User: How can a small binder grip a site where an exposed helix face lies among polar loops bearing both positive and negative charges? The target is 2-amino-4-deoxychorismate dehydrogenase from a termite gut metagenome.

Target: MNRRNFIKVAGIAGGTLAVREGAGAIITKNMESNKSVVAINGSPNEGGNTAYALSLVGKELEKEGIAFEVIHIGNKRIRGCMACNNCVEKGQCIHTNEQEKAWVDKMKKADAIILASPVYFGGIAGTMKSFLDRIFFAYSDAFRGKIGVSLVTARRSGASVTFAGLNQYLTISQMIVPSSVYWNNIHATVKEEIADDKEGVQIMQTLGKNVAALLIKGI

Starting minibinder: QSQFEFESAEEFFARARAKKRARVQALLAGDEEYNADDDEDTLEQLRFIADDLRAGRINDVTDYDDYYN

The predicted pose of the binder on its target:
């Protein structure tokens, strides 16, 4: 049984929360910070390296009681911006389907948004780019003042260019962009060996800690 | 409960593979509701994987995953 809606924590527990429910009031209170983060995963592989990198960030957020959700858009059929300008008058993109509307609603409610993409040809994955162009054009006013971060997974090269490209959406939207111990990238040359990039793992974990600190302590 | 929050990479990817296998198995069983949120492009990809798995051309539903993800 989950708890009243105010609480937090770190890490929590297999088997359900039975043991933690014994000390659970203190742990539950720590797990409910009232803050939330949504991550947009642009990888076509929902269970791949980009999802793993996001899980490292999310673990650090959940340790502080911050809700964390990943939305997988990279394997969906998503059209880009048609340059029709209808969103200026209507306050929403007329090409948004019901699934995308639900995603945007989650982004509007979150305190922080993470944009995560693998490198495709030295840039943002194509489906992700199409999503970001349309959604940030139509809805970026709703994102103003939120924490925004970018995260890149790469095989070898192209991470810095992709990271800079993702940050364009954040900085043009008046978001607060925290940093980590390095640029937010992690590498794997062989599939599923991403945890062997120890510096990349530290970057993802430090990013999660820094986002959590901003959400809990404020600025 | 919160033990997935401390998963090893091996456990993470094993769970991801199991999830993808369940999607392919549901497709083969004709369970249209299990994959109801998938668009036709995704369903077509799963059909290719299922065909190749059945033919022995691959051994796991993730054998075609590339290094860019």
């Amino acid at each position: 049984m989950n708890r009243r809606n105010f609480i937090k924590v770190a890490g929590i527990a297999g088997g359900t929360l039975a043991v933690r429910e014994g000390a659970g009031a203190i742990i539950t209170k720590n797990m409910e910070s009232n803050k939330s983060v949504v991550a947009i995963n642009g990888s076509p592989n929902e269970g791949g390296n980009t999802a793993y990198a996001l899980s490292l960030v999310g673990k650090e957020l959940e340790k502080e009681g911050i809700a964390f959700e990943v939305i997988h858009i990279g394997n969906k059929r998503i059209r880009g911006c048609m340059a029709c300008n209808n969103c200026v008058e209507k306050g929403q993109c007329i090409h948004t389907n019901e699934q995308e509307k639900a995603w945007v609603d989650k982004m509007k409610k979150a305190d922080a948004i993470i944009l995560a993409s693998p490198v495709y040809f030295g840039g943002i994955a194509g489906t992700m780019k199409s999503f970001l162009d349309r959604i940030f054009f139509a809805y970026s006013d709703a994102f103003r003042g939120k924490i925004g971060v970018s995260l890149v997974t790469a095989r070898r090269s192209g991470a810095s260019v992709t990271f800079a490209g993702l940050n364009q959406y954040l900085t043009i939207s008046q978001m607060i962009v925290p940093s980590s111990v390095y640029w937010n990238n992690i590498h794997a040359t062989v599939k599923e060996e991403i945890a062997d990039d120890k510096e990349g793992v530290q970057i993802m974990q430090t990013l999660g800690k820094n986002v959590a600190a901003l959400l809990i302590k404020g600025i | 409960q919160s033990q997935f929050e401390f998963e090893s990479a091996e456990e993470f990817f094993a769970r991801a593979r199991a999830k993808k296998r369940a999607r392919v198995q549901a497709l083969l069983a004709g369970d249209e509701e299990y994959n109801a949120d998938d668009d036709e492009d995704t369903l077509e990809q799963l059909r290719f994987i299922a065909d190749d798995l059945r033919a022995g051309r691959i051994n796991d539903v993730t054998d075609y995953d590339d290094y860019y993800n």

Reply: It must combine nonpolar packing with polar partners that replace displaced water. Initially, binder Phe12 and Phe13 lie against target Tyr52, while binder Arg17 and Asp41 pair with target Glu192 and Arg77, respectively. All structures here, and all gains, losses and ties, are computed rather than measured.

User: What does Q1R do in the opening round?

Reply: It is expected to make little difference, so the starting design stays. Neither glutamine nor arginine at the binder's tip keeps hold of the target.

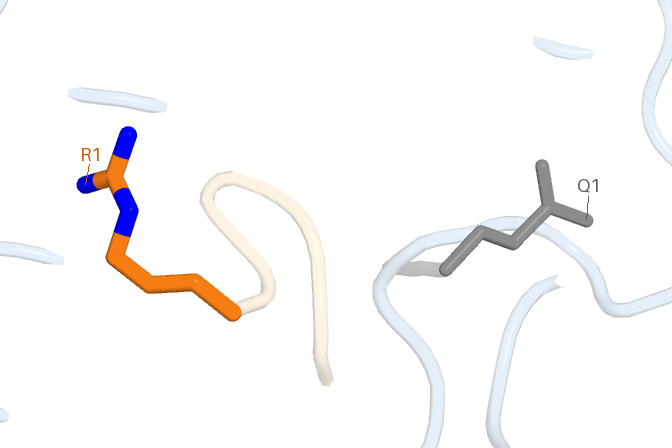
Q1R, with the old binder overlaid on the new pose, the old side chain gray and the new orange; target residues, otherwise blue, are too distant to appear. These views use one predicted model apiece and draw its polar contacts as dashes; only those that persist from model to model count as bonds in the text.

User: And E5N?

Reply: The predicted effect is neutral, and it is not kept. Binder Glu5 has no stable partner, and asparagine only grazes target Lys59.

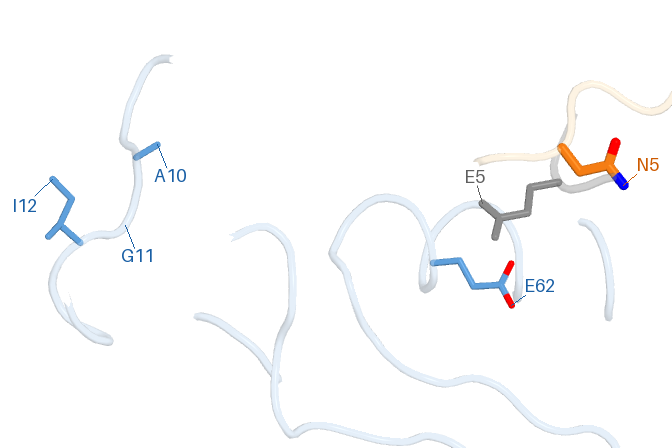
E5N with target Ala10, Gly11, Ile12 and Glu62.

User: What about F12V, in the first helix?

Reply: This mutation is expected to help and gives the best design so far. Phenylalanine covers target Ala51, Tyr52 and Ser55, whereas valine reaches only Tyr52. However, the binder shifts, and its Lys19 and Arg23 form salt bridges with target Glu46, which may outweigh the lost packing.

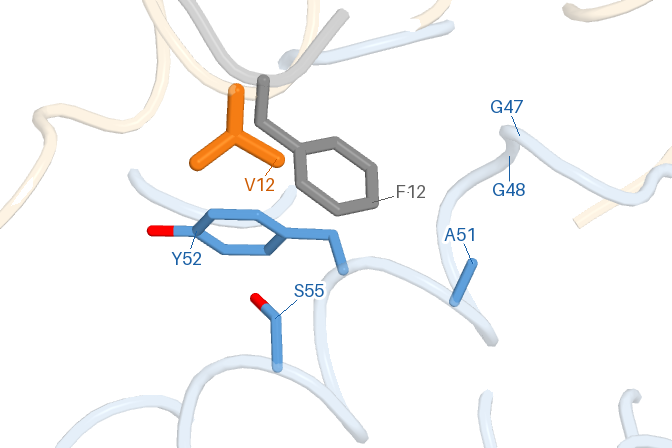
F12V with target Ala51, Tyr52 and Ser55.

User: How does D65S fare on top of that?

Reply: It is expected to hurt and is dropped. Asp65, in the binder's third helix, hydrogen-bonds to target Asn45 and rests against Lys191. The shorter, uncharged serine hardly reaches Asn45. The pose moves and binder Arg17 loses target Glu192, suggesting that aspartate steadies the wider interface.

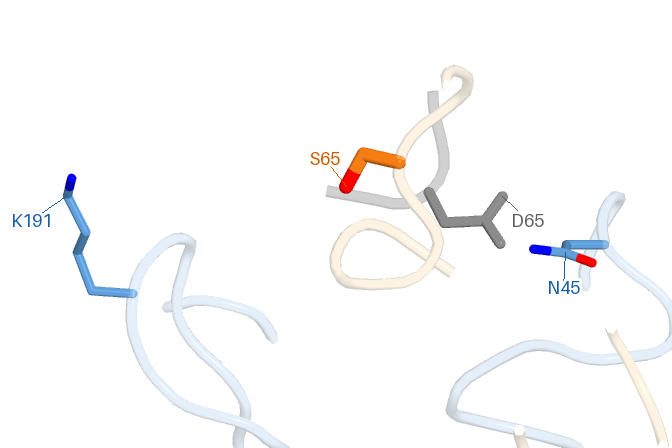
D65S with target Asn45 and Lys191.

User: What if E7K reverses a charge in the opening loop?

Reply: That is expected to help, so it carries forward. The backbone of binder Glu7 hydrogen-bonds to target Lys59, which the new lysine merely brushes. The benefit may come from its neighbours: binder Ser2 now bonds to target Glu62, and binder Phe4 settles against target Ser55 and Gly58.

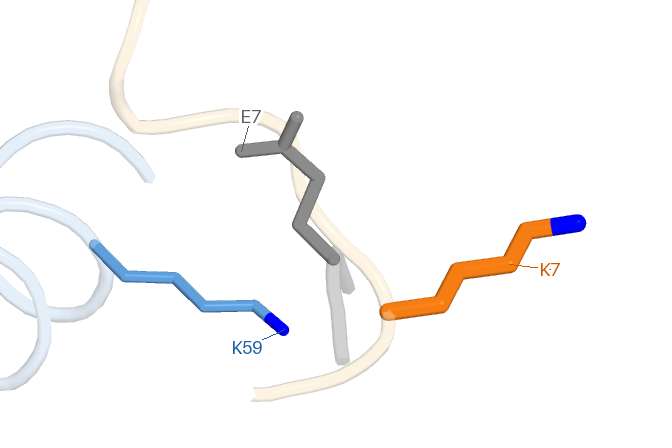
E7K with target Lys59.

User: What comes of F6L+E10S+K19P+D66G?

Reply: Together they are expected to hurt badly and are discarded. Beforehand, binder Phe6 lies on target Ser55, Leu56 and Lys59, while binder Glu10, Lys19 and Asp66 sit by target Glu192, Glu46 and Lys191, respectively. The variant cannot be placed reliably. Proline might disrupt the first helix as well as remove a salt bridge, but no single mutation can be blamed.

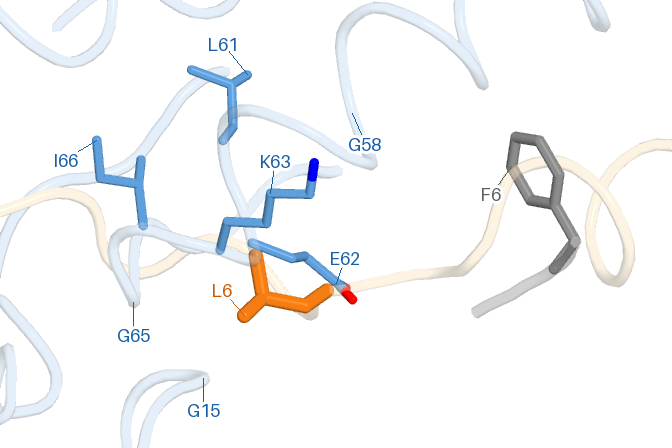
F6L, with the variant overlaid on the earlier pose, near target Gly58, Leu61 and Glu62.

User: And F6Y alone?

Reply: It is expected to hurt considerably, so phenylalanine stays. Tyrosine still meets target Lys59 but loses the backbone hydrogen bond there, along with packing against Ser55 and Leu56. Its added hydroxyl may fit poorly in this version of the loop.

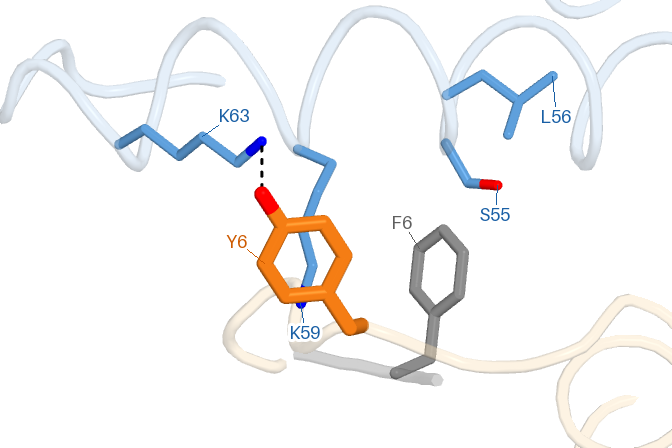
F6Y with target Ser55, Leu56, Lys59 and Lys63.

User: How about E11D+R15Q+F48R+N69Q?

Reply: This set is expected to hurt greatly and is not adopted. Binder positions 11, 15 and 48 have no lasting target contact before or after. Binder Gln69 gains target Pro118 and Ala188 but loses Ser43 and Thr153, and the distant binder Phe6 loses much of its hold. The contacts do not reveal which mutation is responsible.

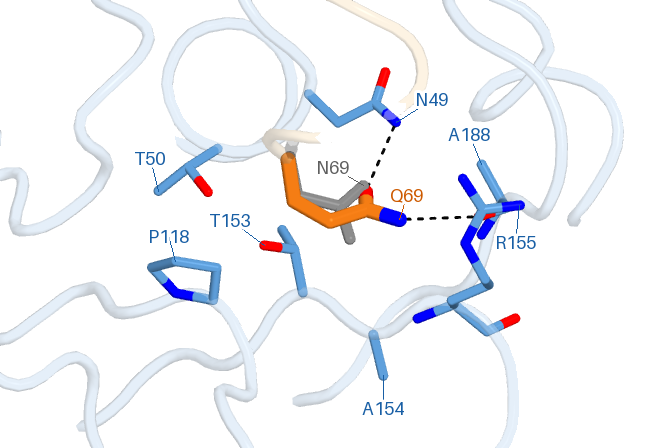
N69Q with target Asn49, Thr50, Pro118 and Ala188.

User: What does a round with F4N+E5D+F6Y+V12F give?

Reply: The combination is expected to help, becoming the best design so far. Binder Asn4 trades packing against target Gly58 and Phe68 for a hydrogen bond to Glu62, while binder position 5 stays unengaged. Binder Tyr6 hydrogen-bonds to target Ser55 and reaches Tyr52, and binder Phe12 regains target Ala51 and Ser55. Tyrosine's effect apparently depends on its neighbours, though no mutation earns the credit alone.

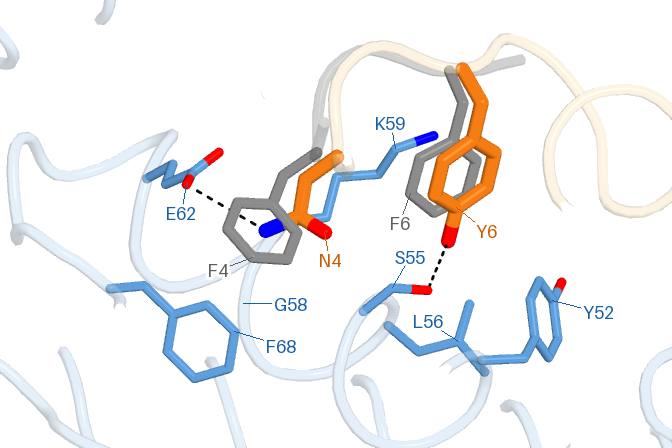
F4N+F6Y with target Tyr52, Ser55, Lys59 and Glu62.

User: And N4F+D5E+I58R+T62D?

Reply: These are expected to hurt and are left behind. Binder Phe4 packs more broadly but cannot keep the hydrogen bond to target Glu62, and binder Asp62 loses threonine's bonds to target Lys191. Either loss could matter. Binder positions 5 and 58 remain without steady partners.

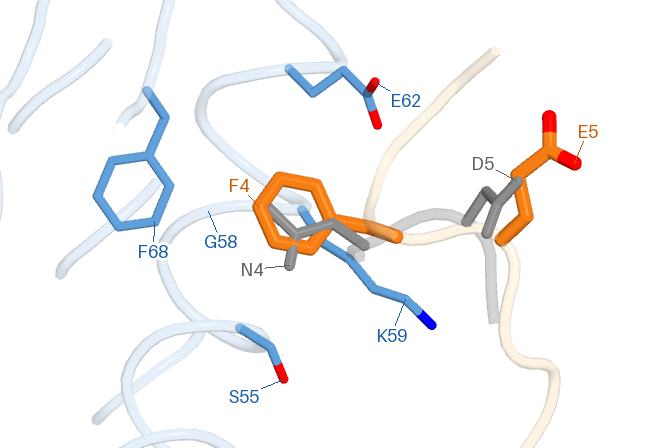
N4F+D5E with target Ser55, Gly58, Glu62 and Phe68.

User: What happens with Y6T+T62L+D66E+Y68T?

Reply: They are expected to hurt severely, and none is kept. The pose changes, with binder Thr6 leaving the target's Tyr52 helix to skim Ala195, Asp196 and Lys198. Binder Leu62 and Glu66 lose target Lys191, although binder Thr68 still bonds to target Asn45. Loosening both ends of the binder together may explain the damage.

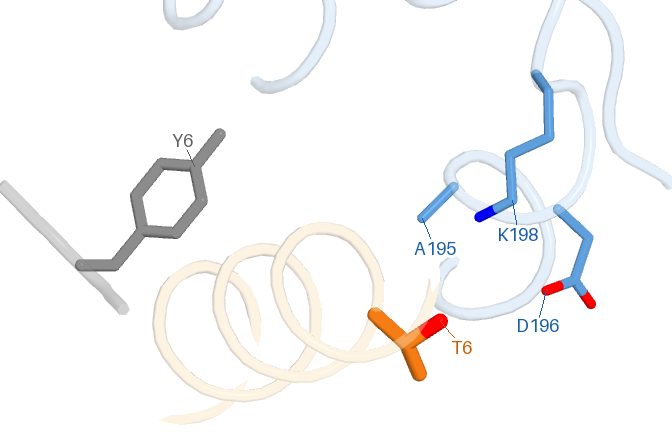
Y6T, with the old binder overlaid on the new pose, near target Ala195, Asp196 and Lys198.

User: What does N69Q do by itself?

Reply: No real change is expected, so asparagine remains. Both residues make the same backbone bonds to target Asn49 and Thr50. Glutamine also reaches target Pro118, Ala154 and Ala188, without evident benefit.

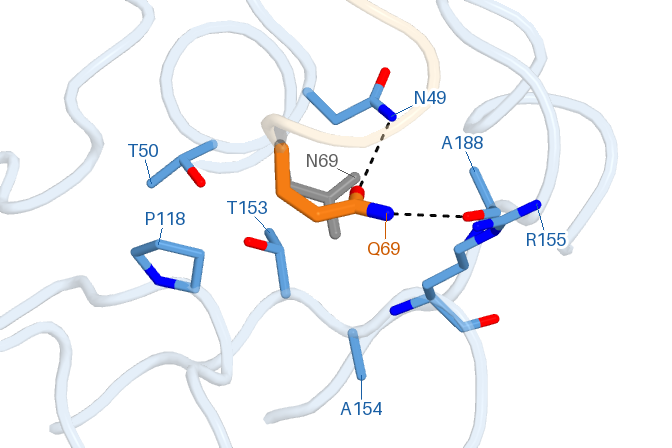
N69Q with target Asn49, Thr50, Pro118, Ala154 and Ala188.

User: And D39K, in the loop before the second helix?

Reply: Expect it to hurt sharply; it is rejected. Binder Asp39 forms a salt bridge with target Lys76 and a hydrogen bond with Gln99. Lysine only leans on Gln99 and may be repelled by Lys76.

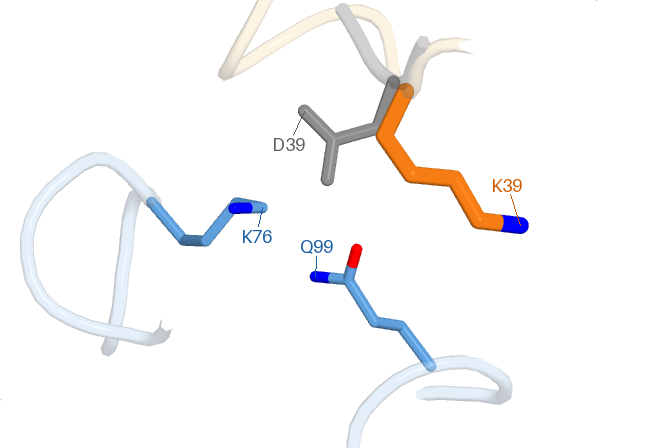
D39K with target Lys76 and Gln99.

User: How does F12A compare with the best design so far?

Reply: It is expected to hurt a great deal, so binder Phe12 stays against target Ala51, Tyr52 and Ser55. No dependable pose emerges with alanine. Valine is favored in an earlier setting, so perhaps a methyl group is too small, or the remodelled loop now relies on the ring.

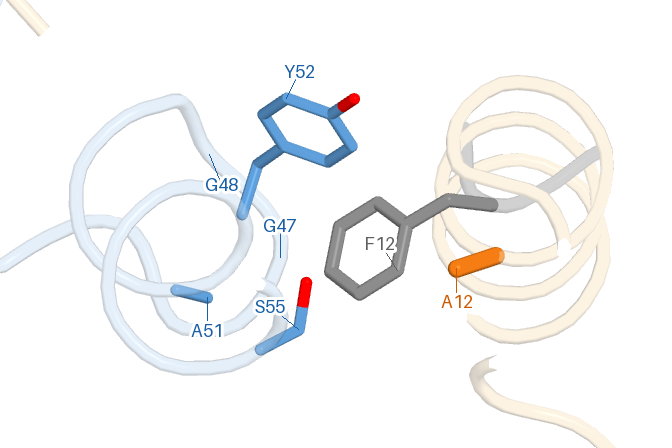
F12A, with the variant overlaid on the earlier pose, near target Ala51, Tyr52 and Ser55.

User: What about D39E?

Reply: This mutation is expected to hurt heavily and is dropped. Glutamate keeps the bonds to target Lys76 and Gln99. Yet, as with D39K, binder Lys19 loses its salt bridge to target Glu46, and binder Thr42 its bond to target Asn75. Length therefore seems to matter, even with the charge preserved.

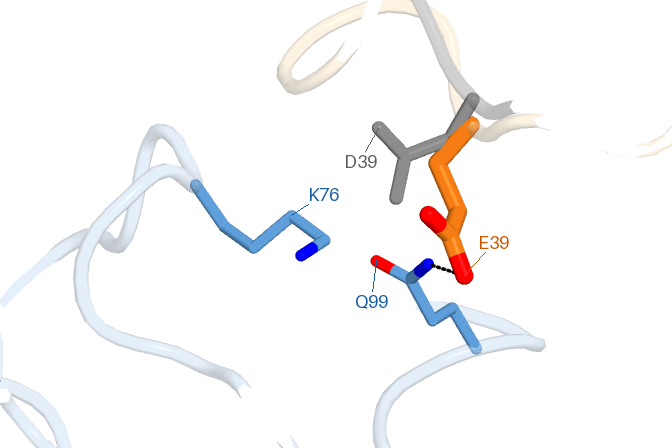
D39E with target Lys76 and Gln99.

User: Which design is best overall?

Reply: The one carrying F4N+E5D+F6Y+E7K, which is predicted to be far better than the start: QSQNDYKSAEEFFARARAKKRARVQALLAGDEEYNADDDEDTLEQLRFIADDLRAGRINDVTDYDDYYN

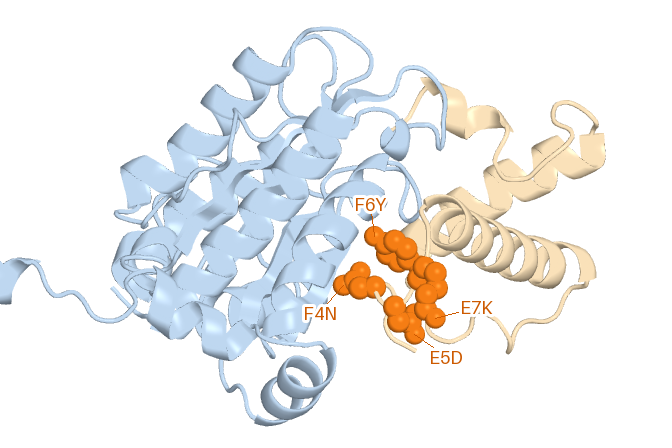
The final complex, with the target pale blue, the binder pale orange and side chains that differ from the start as orange spheres.

User: What does this target want from a binder?

Reply: The predictions favor binder aromatics Tyr6, Phe12 and Phe13 around target Tyr52, with small polar binder residues Ser2 and Asn4 bonding to target Glu62. Tyr6 is favored only alongside its accompanying mutations.

Along the target's loops, they favor complementary charges: binder Arg17 with target Glu192, binder Lys19 and Arg23 with target Glu46, and the short binder Asp39 with target Lys76. Binder Thr62 and Asp65 supply hydrogen bonds to target Lys191 and Asn45, while binder position 69 holds target Asn49 and Thr50 largely through its backbone and accepts either amide.

They disfavor alanine at binder position 12, lysine or glutamate at 39, serine at 65, and combinations that pull position 6 away from the target helix.